# Designing a minibinder against a DjlA N-terminal domain

The target is a betaproteobacterial protein containing a co-chaperone DjlA N-terminal domain. The site comprises its N-terminal helix and nearby helices and loops.

Target sequence: MFQALKELLESIAPLHPTPSPAERARALQLAAAVLLVEVVRTKATLGEAERGVMESALRQQFALSDEELQALLDQATTTSRTAYDYQHFTSQLNEHFTQAEKIRLVEAMWQVAYADALPDENEMHTISKVAGLLHVTHGEYIGAKMRAKETSPH

Starting 89-residue binder: SEAMYRRFQRQVEAVIREQEEVVARMEAAGVGSPAEAERLQARRDALASAREARDLMAAATTPREQFRTTMRVYRMLKYHLDRLERLAQ

Predicted starting complex, target first:
């Protein structure tokens, strides 16, 4: 029974604009990039190893030139420094990412956390919270973590 | 409009009450299979999202904030409706 939920969404739907393909792509790029940067939010600067992993993950997911990738990561870093809610970004990904794409993003977050040291408590908490908001199952989450650990230099 | 936003808020409250009742019944009956556990979890997730939507809507005070929040709530809850419909098939 979910009739009230259906009625609410039917009431809102006429007001909901459909983003253009370009607007959607840009929103998804920024959301993914911000979540990757959030893993290491407490660090003063983004390390070379961490940046390299982020670049690899974003290039694997999106067709970006080197210039677009640099601009995206600079924008994501600036966005991450301001107060904001993870749900703003995860809701956009939930609307358009497949389950496989969500799992790959969680794996990328673990790869960033493993990039130059073992993950600390803040990094693990951030990844766990984001994975929950993306509706990644416990088994998928553990699998993504283990795959990232296997490719870690640590 | 402000009247429309207050109507959406009431509808979110109705969603919360509906899902609270369903979750309570499913928890009381217990789950006897992995499929039943998945359906219960989907309901818990929808309920948590509706409560977050309620809180986001309460925090939005200007018309611009209310419009942005309404669009965000739509995206959040659309995911859950689609999931519940899939699991009901």
């Amino acid at each position: 029974m979910f009739q009230a939920l259906k009625e609410l969404l039917e009431s809102i739907a006429p007001l909901h604009p459909t983003p253009s393909p370009a607007e959607r792509a840009r929103a998804l790029q920024l959301a993914a990039a911000v979540l990757l940067v959030e893993v290491v939010r407490t660090k003063a600067t983004l390390g070379e190893a961490e940046r390299g992993v982020m670049e690899s993950a974003l290039r694997q997911q999106f067709a970006l030139s080197d210039e677009e990738l640099q601009a995206l990561l600079d924008q994501a870093t600036t966005t991450s420094r301001t107060a904001y809610d993870y749900q703003h970004f995860t809701s956009q990904l939930n609307e358009h990412f497949t389950q496989a794409e969500k799992i790959r993003l969680v794996e990328a977050m673990w790869q960033v956390a493993y990039a130059d040291a073992l993950p600390d408590e803040n990094e693990m908490h951030t990844i766990s919270k984001v994975a929950g908001l993306l509706h990644v199952t416990h088994g998928e989450y553990i699998g993504a973590k283990m795959r990232a650990k296997e490719t870690s230099p640590h | 409009s402000e009247a429309m936003y207050r109507r959406f808020q009431r509808q979110v409250e109705a969603v919360i009450r509906e899902q609270e009742e369903v979750v309570a019944r499913m928890e009381a009956a217990g789950v006897g299979s992995p499929a039943e556990a998945e359906r219960l979890q989907a309901r818990r997730d929808a309920l948590a999202s509706a409560r977050e939507a309620r809180d986001l809507m309460a925090a939005a005070t200007t018309p611009r904030e209310q419009f942005r929040t309404t669009m965000r709530v739509y995206r959040m809850l659309k995911y859950h409706l689609d999931r519940l419909e899939r699991l009901a098939q």

All structures and affinities here are computed, with no measurements behind them. Each round mutates the parent, the best design so far. Residues belong to the binder unless marked as the target's.

## Round 1

What does Q11R/L77V do?

Result: Predicted affinity is lower, and no reliable pose emerges. In the parent, Q11 in helix 1 hydrogen-bonds to target S11, and L77 in helix 3 rests against target L5. Either mutation could be responsible.

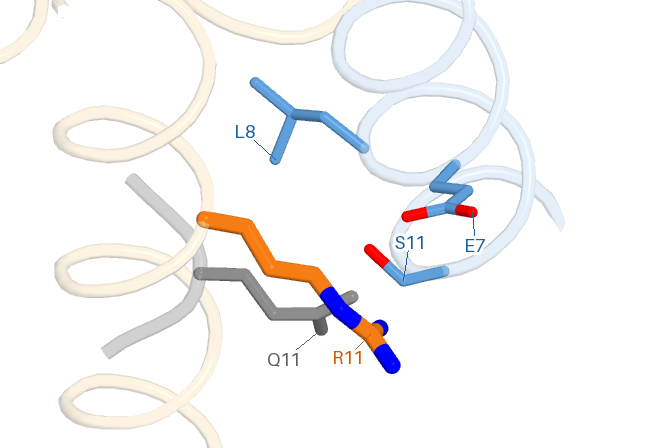
Q11R near target E7, L8 and S11, with the old side chain gray, the new orange and the target blue. Only one of the repeated predictions is pictured each time, with dashes for its possible hydrogen bonds; the text follows the consensus of the predictions, so the two can differ.

## Round 2

How does F8Y/R43H fare?

Result: Predicted affinity is higher, making this the parent. Y8 keeps phenylalanine's contacts with target S11, I12 and L15, though not L8. In helix 2, H43 loses arginine's backbone hydrogen bond to target M1 but still touches that residue, now joined by V22. Neither mutation can be credited alone.

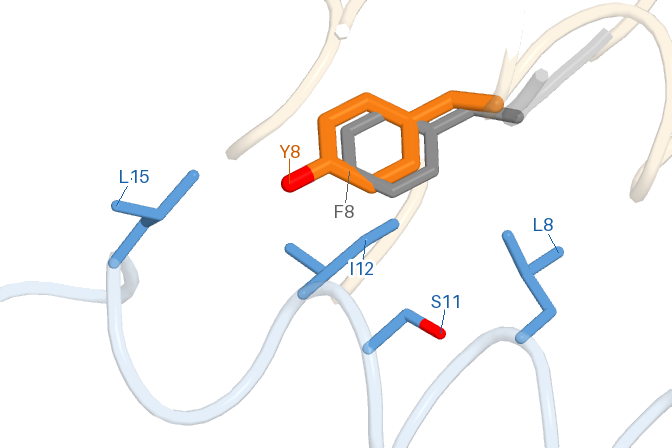
F8Y beside target L8, S11, I12 and L15.

## Round 3

What follows from Q11Y/H80E?

Result: The model gives lower affinity. Y11 still touches target L8 and S11 but loses the hydrogen bond to S11. That loss may outweigh E80's new hydrogen bond to target H135.

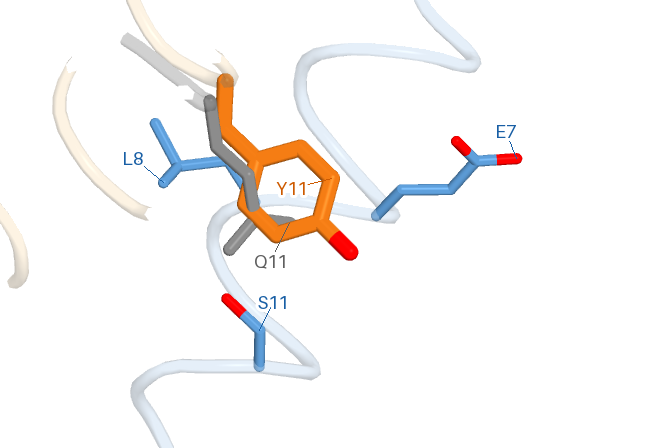
Q11Y beside target E7, L8 and S11.

## Round 4

What about V15I/V22A?

Result: Predicted affinity is lower. Both helix 1 positions keep their partners, but Y8 loses target S11 and L15, and Q11 its hydrogen bond. Bulkier isoleucine against target A4, L5 and L8 may displace the helix.

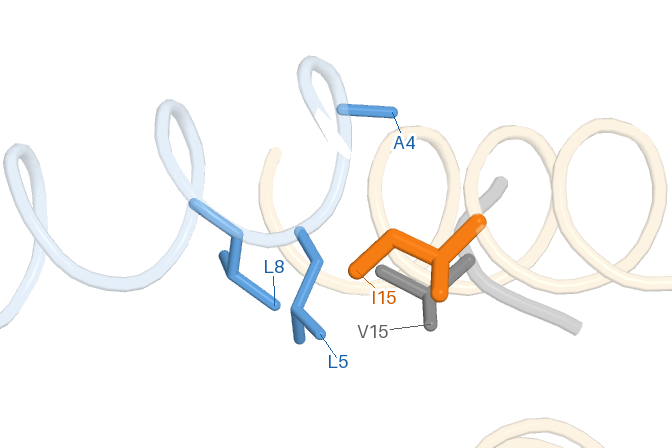
V15I beside target A4, L5 and L8.

## Round 5

How does Y8N/E85D compare?

Result: It has lower predicted affinity. N8 touches only target L8, and Q11's hydrogen bond disappears, while position 85 still meets target F2. Small, polar asparagine probably covers target I12 and L15 less well than a ring.

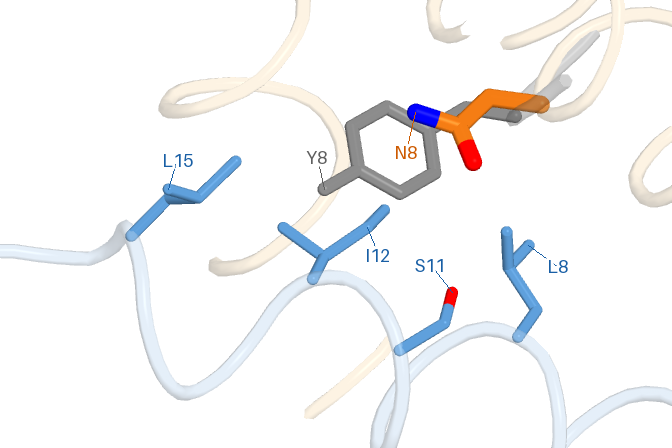
Y8N beside target L8, S11, I12 and L15.

## Round 6

What happens with V12Y/E52N?

Result: Predicted affinity is far lower. Y12 presses on target L8, which valine only grazed; N52 loses a faint contact with target Q87; and K78 leaves target L9. The large ring may crowd the interface.

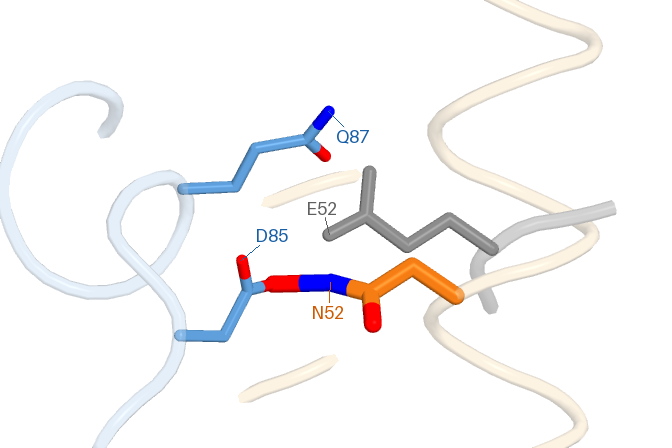
E52N near target D85 and Q87.

## Round 7

What does E52Y/R75Y change?

Result: Modelled affinity is lower. Y52 finds no lasting partner. Y75 trades target E95 for a hydrogen bond to target H16, and M71 loses target P17. Removing a positive charge near acidic E95 may be costly.

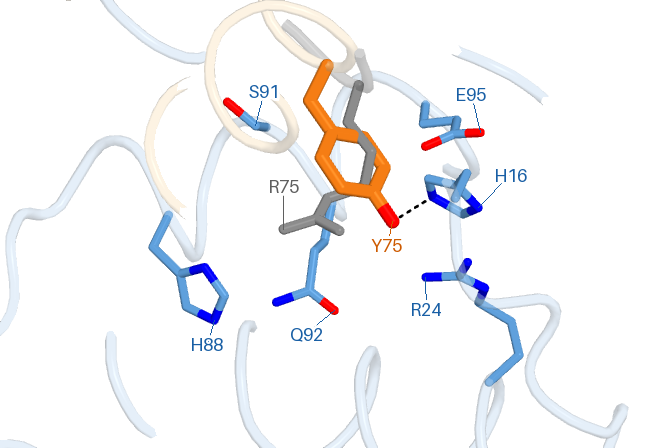
R75Y amid target H16, R24, H88, S91, Q92 and E95.

## Round 8

How does E18V/L77I perform?

Result: Predicted affinity is far lower, with no dependable pose. Valine cannot reproduce E18's hydrogen bonds to the backbone of target Q3, A4 and L5. Isoleucine's different branching may also fit target L5 and L9 poorly.

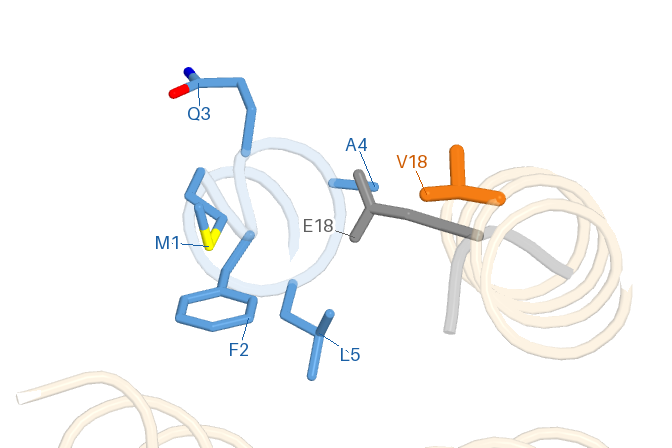
E18V beside target M1 through L5.

## Round 9

And E52W/R75Y?

Result: Lower affinity is predicted. W52 makes no stable contact, Y75 engages target H16 and S91 instead of E95, and M71 leaves target P17. The resemblance to round 7 implicates R75Y without isolating it.

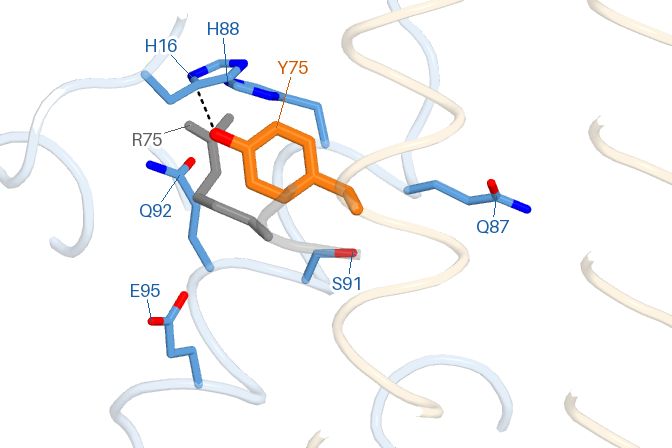
R75Y amid target H16, Q87, H88, S91, Q92 and E95.

## Round 10

What comes of Y8E/L77M?

Result: Computed affinity is far lower, and the pose is uncertain. Glutamate replaces the ring beside hydrophobic target I12 and L15 with a charge, a likely mismatch, although altering L77 may contribute.

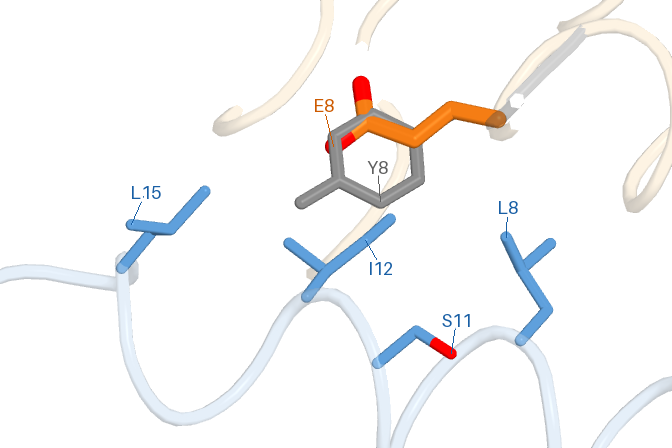
Y8E, overlaid on the parent's pose, near target L8, S11, I12 and L15.

## Round 11

How does E52D/E85V fare?

Result: Predicted affinity is essentially unchanged. D52 has no regular partner, and M71 loses target P17. V85 touches target F2 as glutamate did, suggesting that this contact needs no charge.

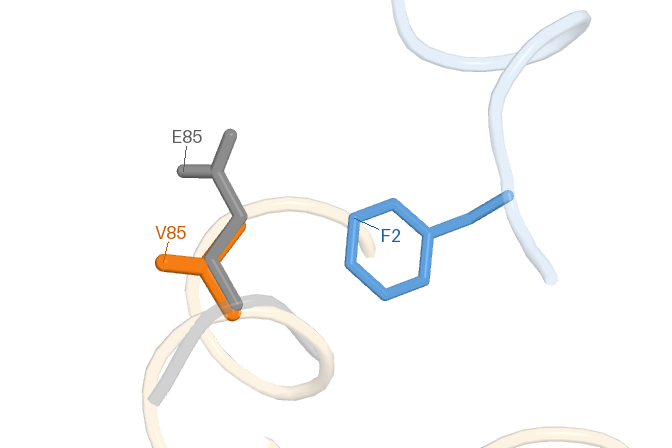
E85V beside target F2, with the parent overlaid on the new pose.

## Round 12

What does E52N/A88I do?

Result: Affinity is predicted to be lower. N52 brushes target D85 instead of Q87, and I88 keeps alanine's contact with target F2. These contacts offer no clear explanation.

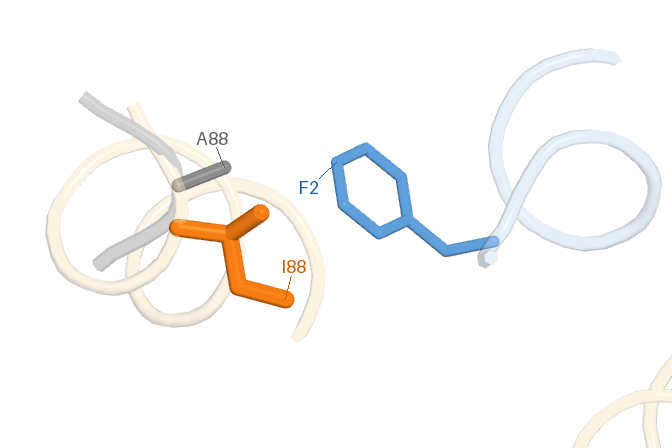
A88I beside target F2, with the parent overlaid on the new pose.

## Round 13

What about E18K/E85R?

Result: Predicted affinity is far lower, and the binder has no convincing placement. Both mutations reverse a charge near the target's N-terminus. Lysine probably suits the start of the target helix poorly, since exposed backbone NH groups there favor negative partners.

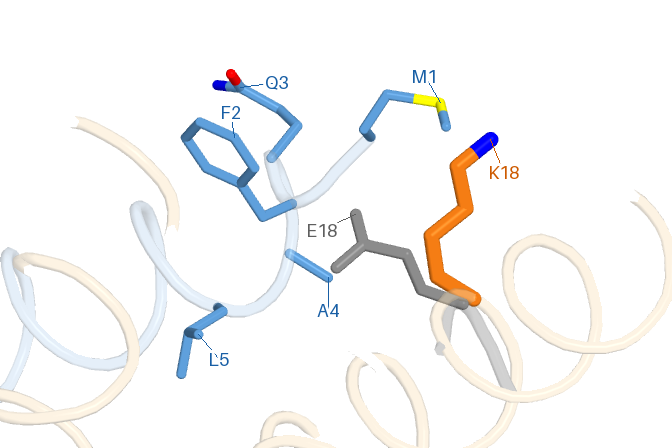
E18K, overlaid on the parent's pose, near target M1 through L5.

## Round 14

How does R25A/R72T compare?

Result: Predicted affinity is far higher, and this becomes the parent. A25 gives up a marginal contact with target M1. T72 keeps target Q87 but loses arginine's salt bridge to target D85, and M71 leaves target P17. Meanwhile L56 gains target D85 and Q87, and R68 gains target Y84. Shorter threonine may let these surfaces approach, though R25A could contribute.

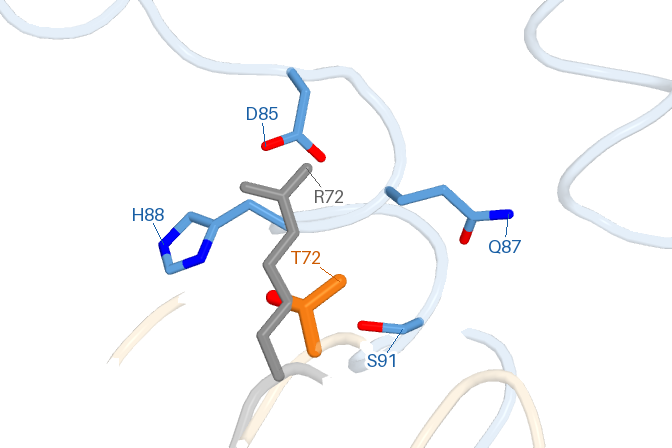
R72T near target D85, Q87, H88 and S91.

## Round 15

What follows from R64H/H80E?

Result: Predicted affinity holds about level, so the parent stays. Neither residue at 64 engages the target steadily, and E80, like histidine, only skims target H135. Y79 gains target N94 while L77 loses target L9.

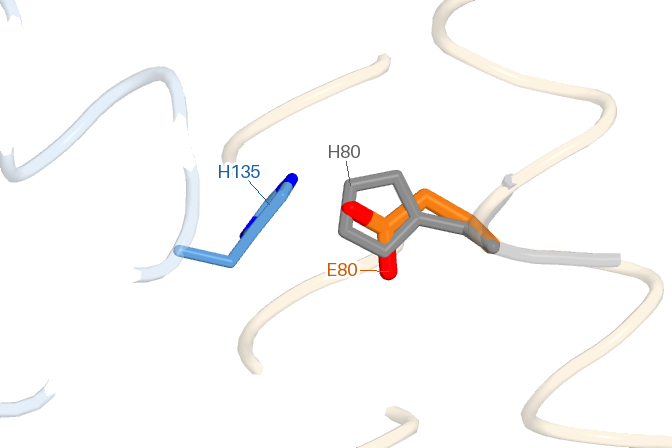
H80E near target H135.

## Round 16

What happens with Y8F/H80E?

Result: Modelled affinity is similar to the parent's. F8 retains target S11, I12 and L15, suggesting that the ring matters more than the hydroxyl. H80E is tolerated again, which points toward Q11Y in round 3, albeit on a different parent.

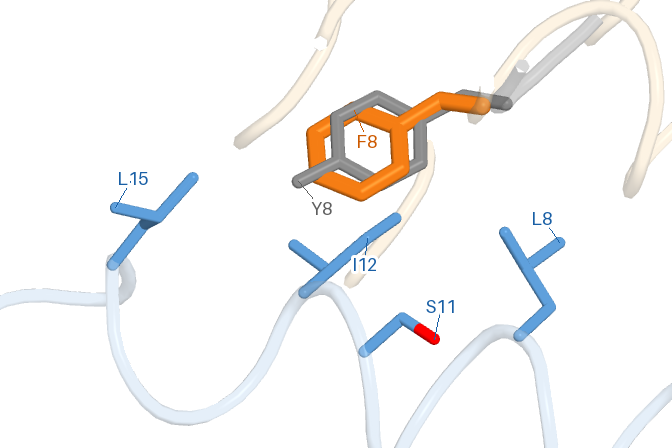
Y8F beside target L8, S11, I12 and L15.

## Round 17

How does M71D/H80L perform?

Result: Predicted affinity hardly moves. D71 exchanges contacts with target L15 and H16 for a hydrogen bond to H16 and contact with P17. L80 settles against target H135 and Y79 hydrogen-bonds to target K102, but Y8 loses target L15. Gains and losses may cancel.

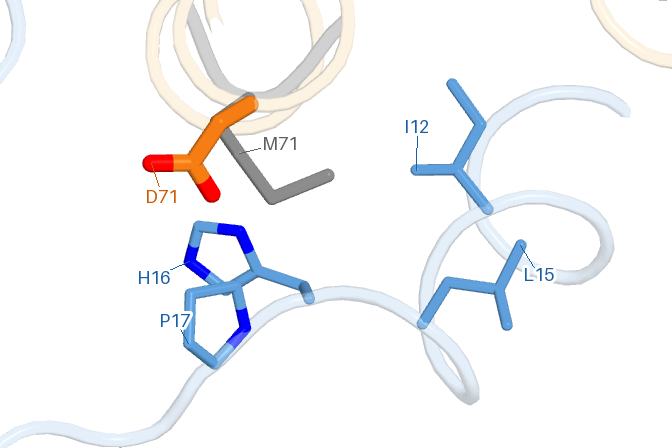
M71D near target I12, L15, H16 and P17.

## Round 18

What does E18D/L84Q change?

Result: Predicted affinity stays about the same. Shorter D18 loses the backbone hydrogen bonds and only grazes target A4, while Q84 keeps target F2. V15 loses target L8, and Q19 and V22 leave target M1. A new salt bridge from E85 to target K6 may compensate, as may the retained negative charge at 18.

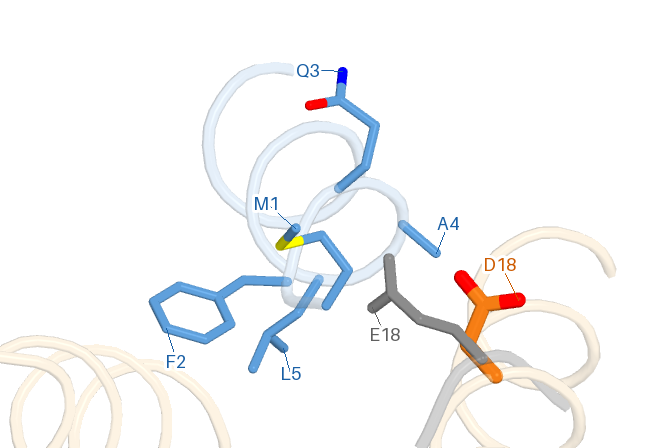
E18D beside target M1 through L5.

## The final design

The best design comes from round 14 and carries F8Y/R25A/R43H/R72T. Its predicted affinity is far higher than the starting binder's, and its interface is confidently modelled.

Final sequence: SEAMYRRYQRQVEAVIREQEEVVAAMEAAGVGSPAEAERLQAHRDALASAREARDLMAAATTPREQFRTTMTVYRMLKYHLDRLERLAQ

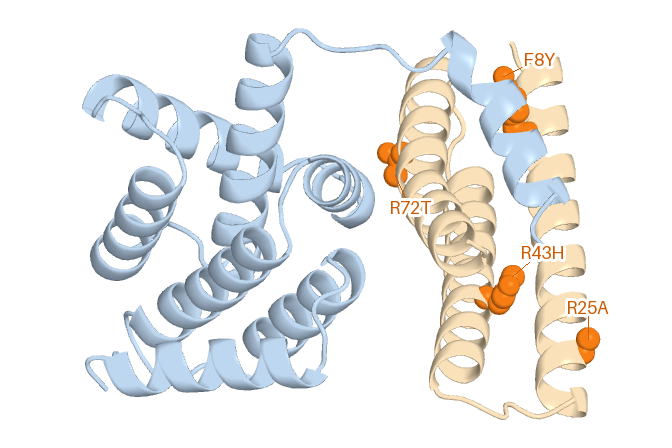
The final complex, with the target pale blue, the binder pale orange and side chains that differ from the start as orange spheres.

## What this target wants

The predictions favor gripping the target's N-terminal helix with binder helices 1 and 3. Helix 1 supplies an aromatic ring at 8 for target I12 and L15, glutamine at 11 for target S11, compact valine at 15, and an acid at 18 near the helix's start. Helix 3 lays Y74, L77 and L81 along the hydrophobic face formed by target F2, L5, L9 and I12.

At the neighboring patch, they favor arginine at 75 near target E95, and threonine at 72 beside target Q87, tested together with alanine at 25. Positions 64, 71, 80 and 84 appear tolerant.

They disfavor asparagine or glutamate at 8, bulky residues at 11 or 12, valine or lysine at 18, tyrosine at 75, and replacing L77. Because every mutation comes paired with another, these individual preferences remain inferences.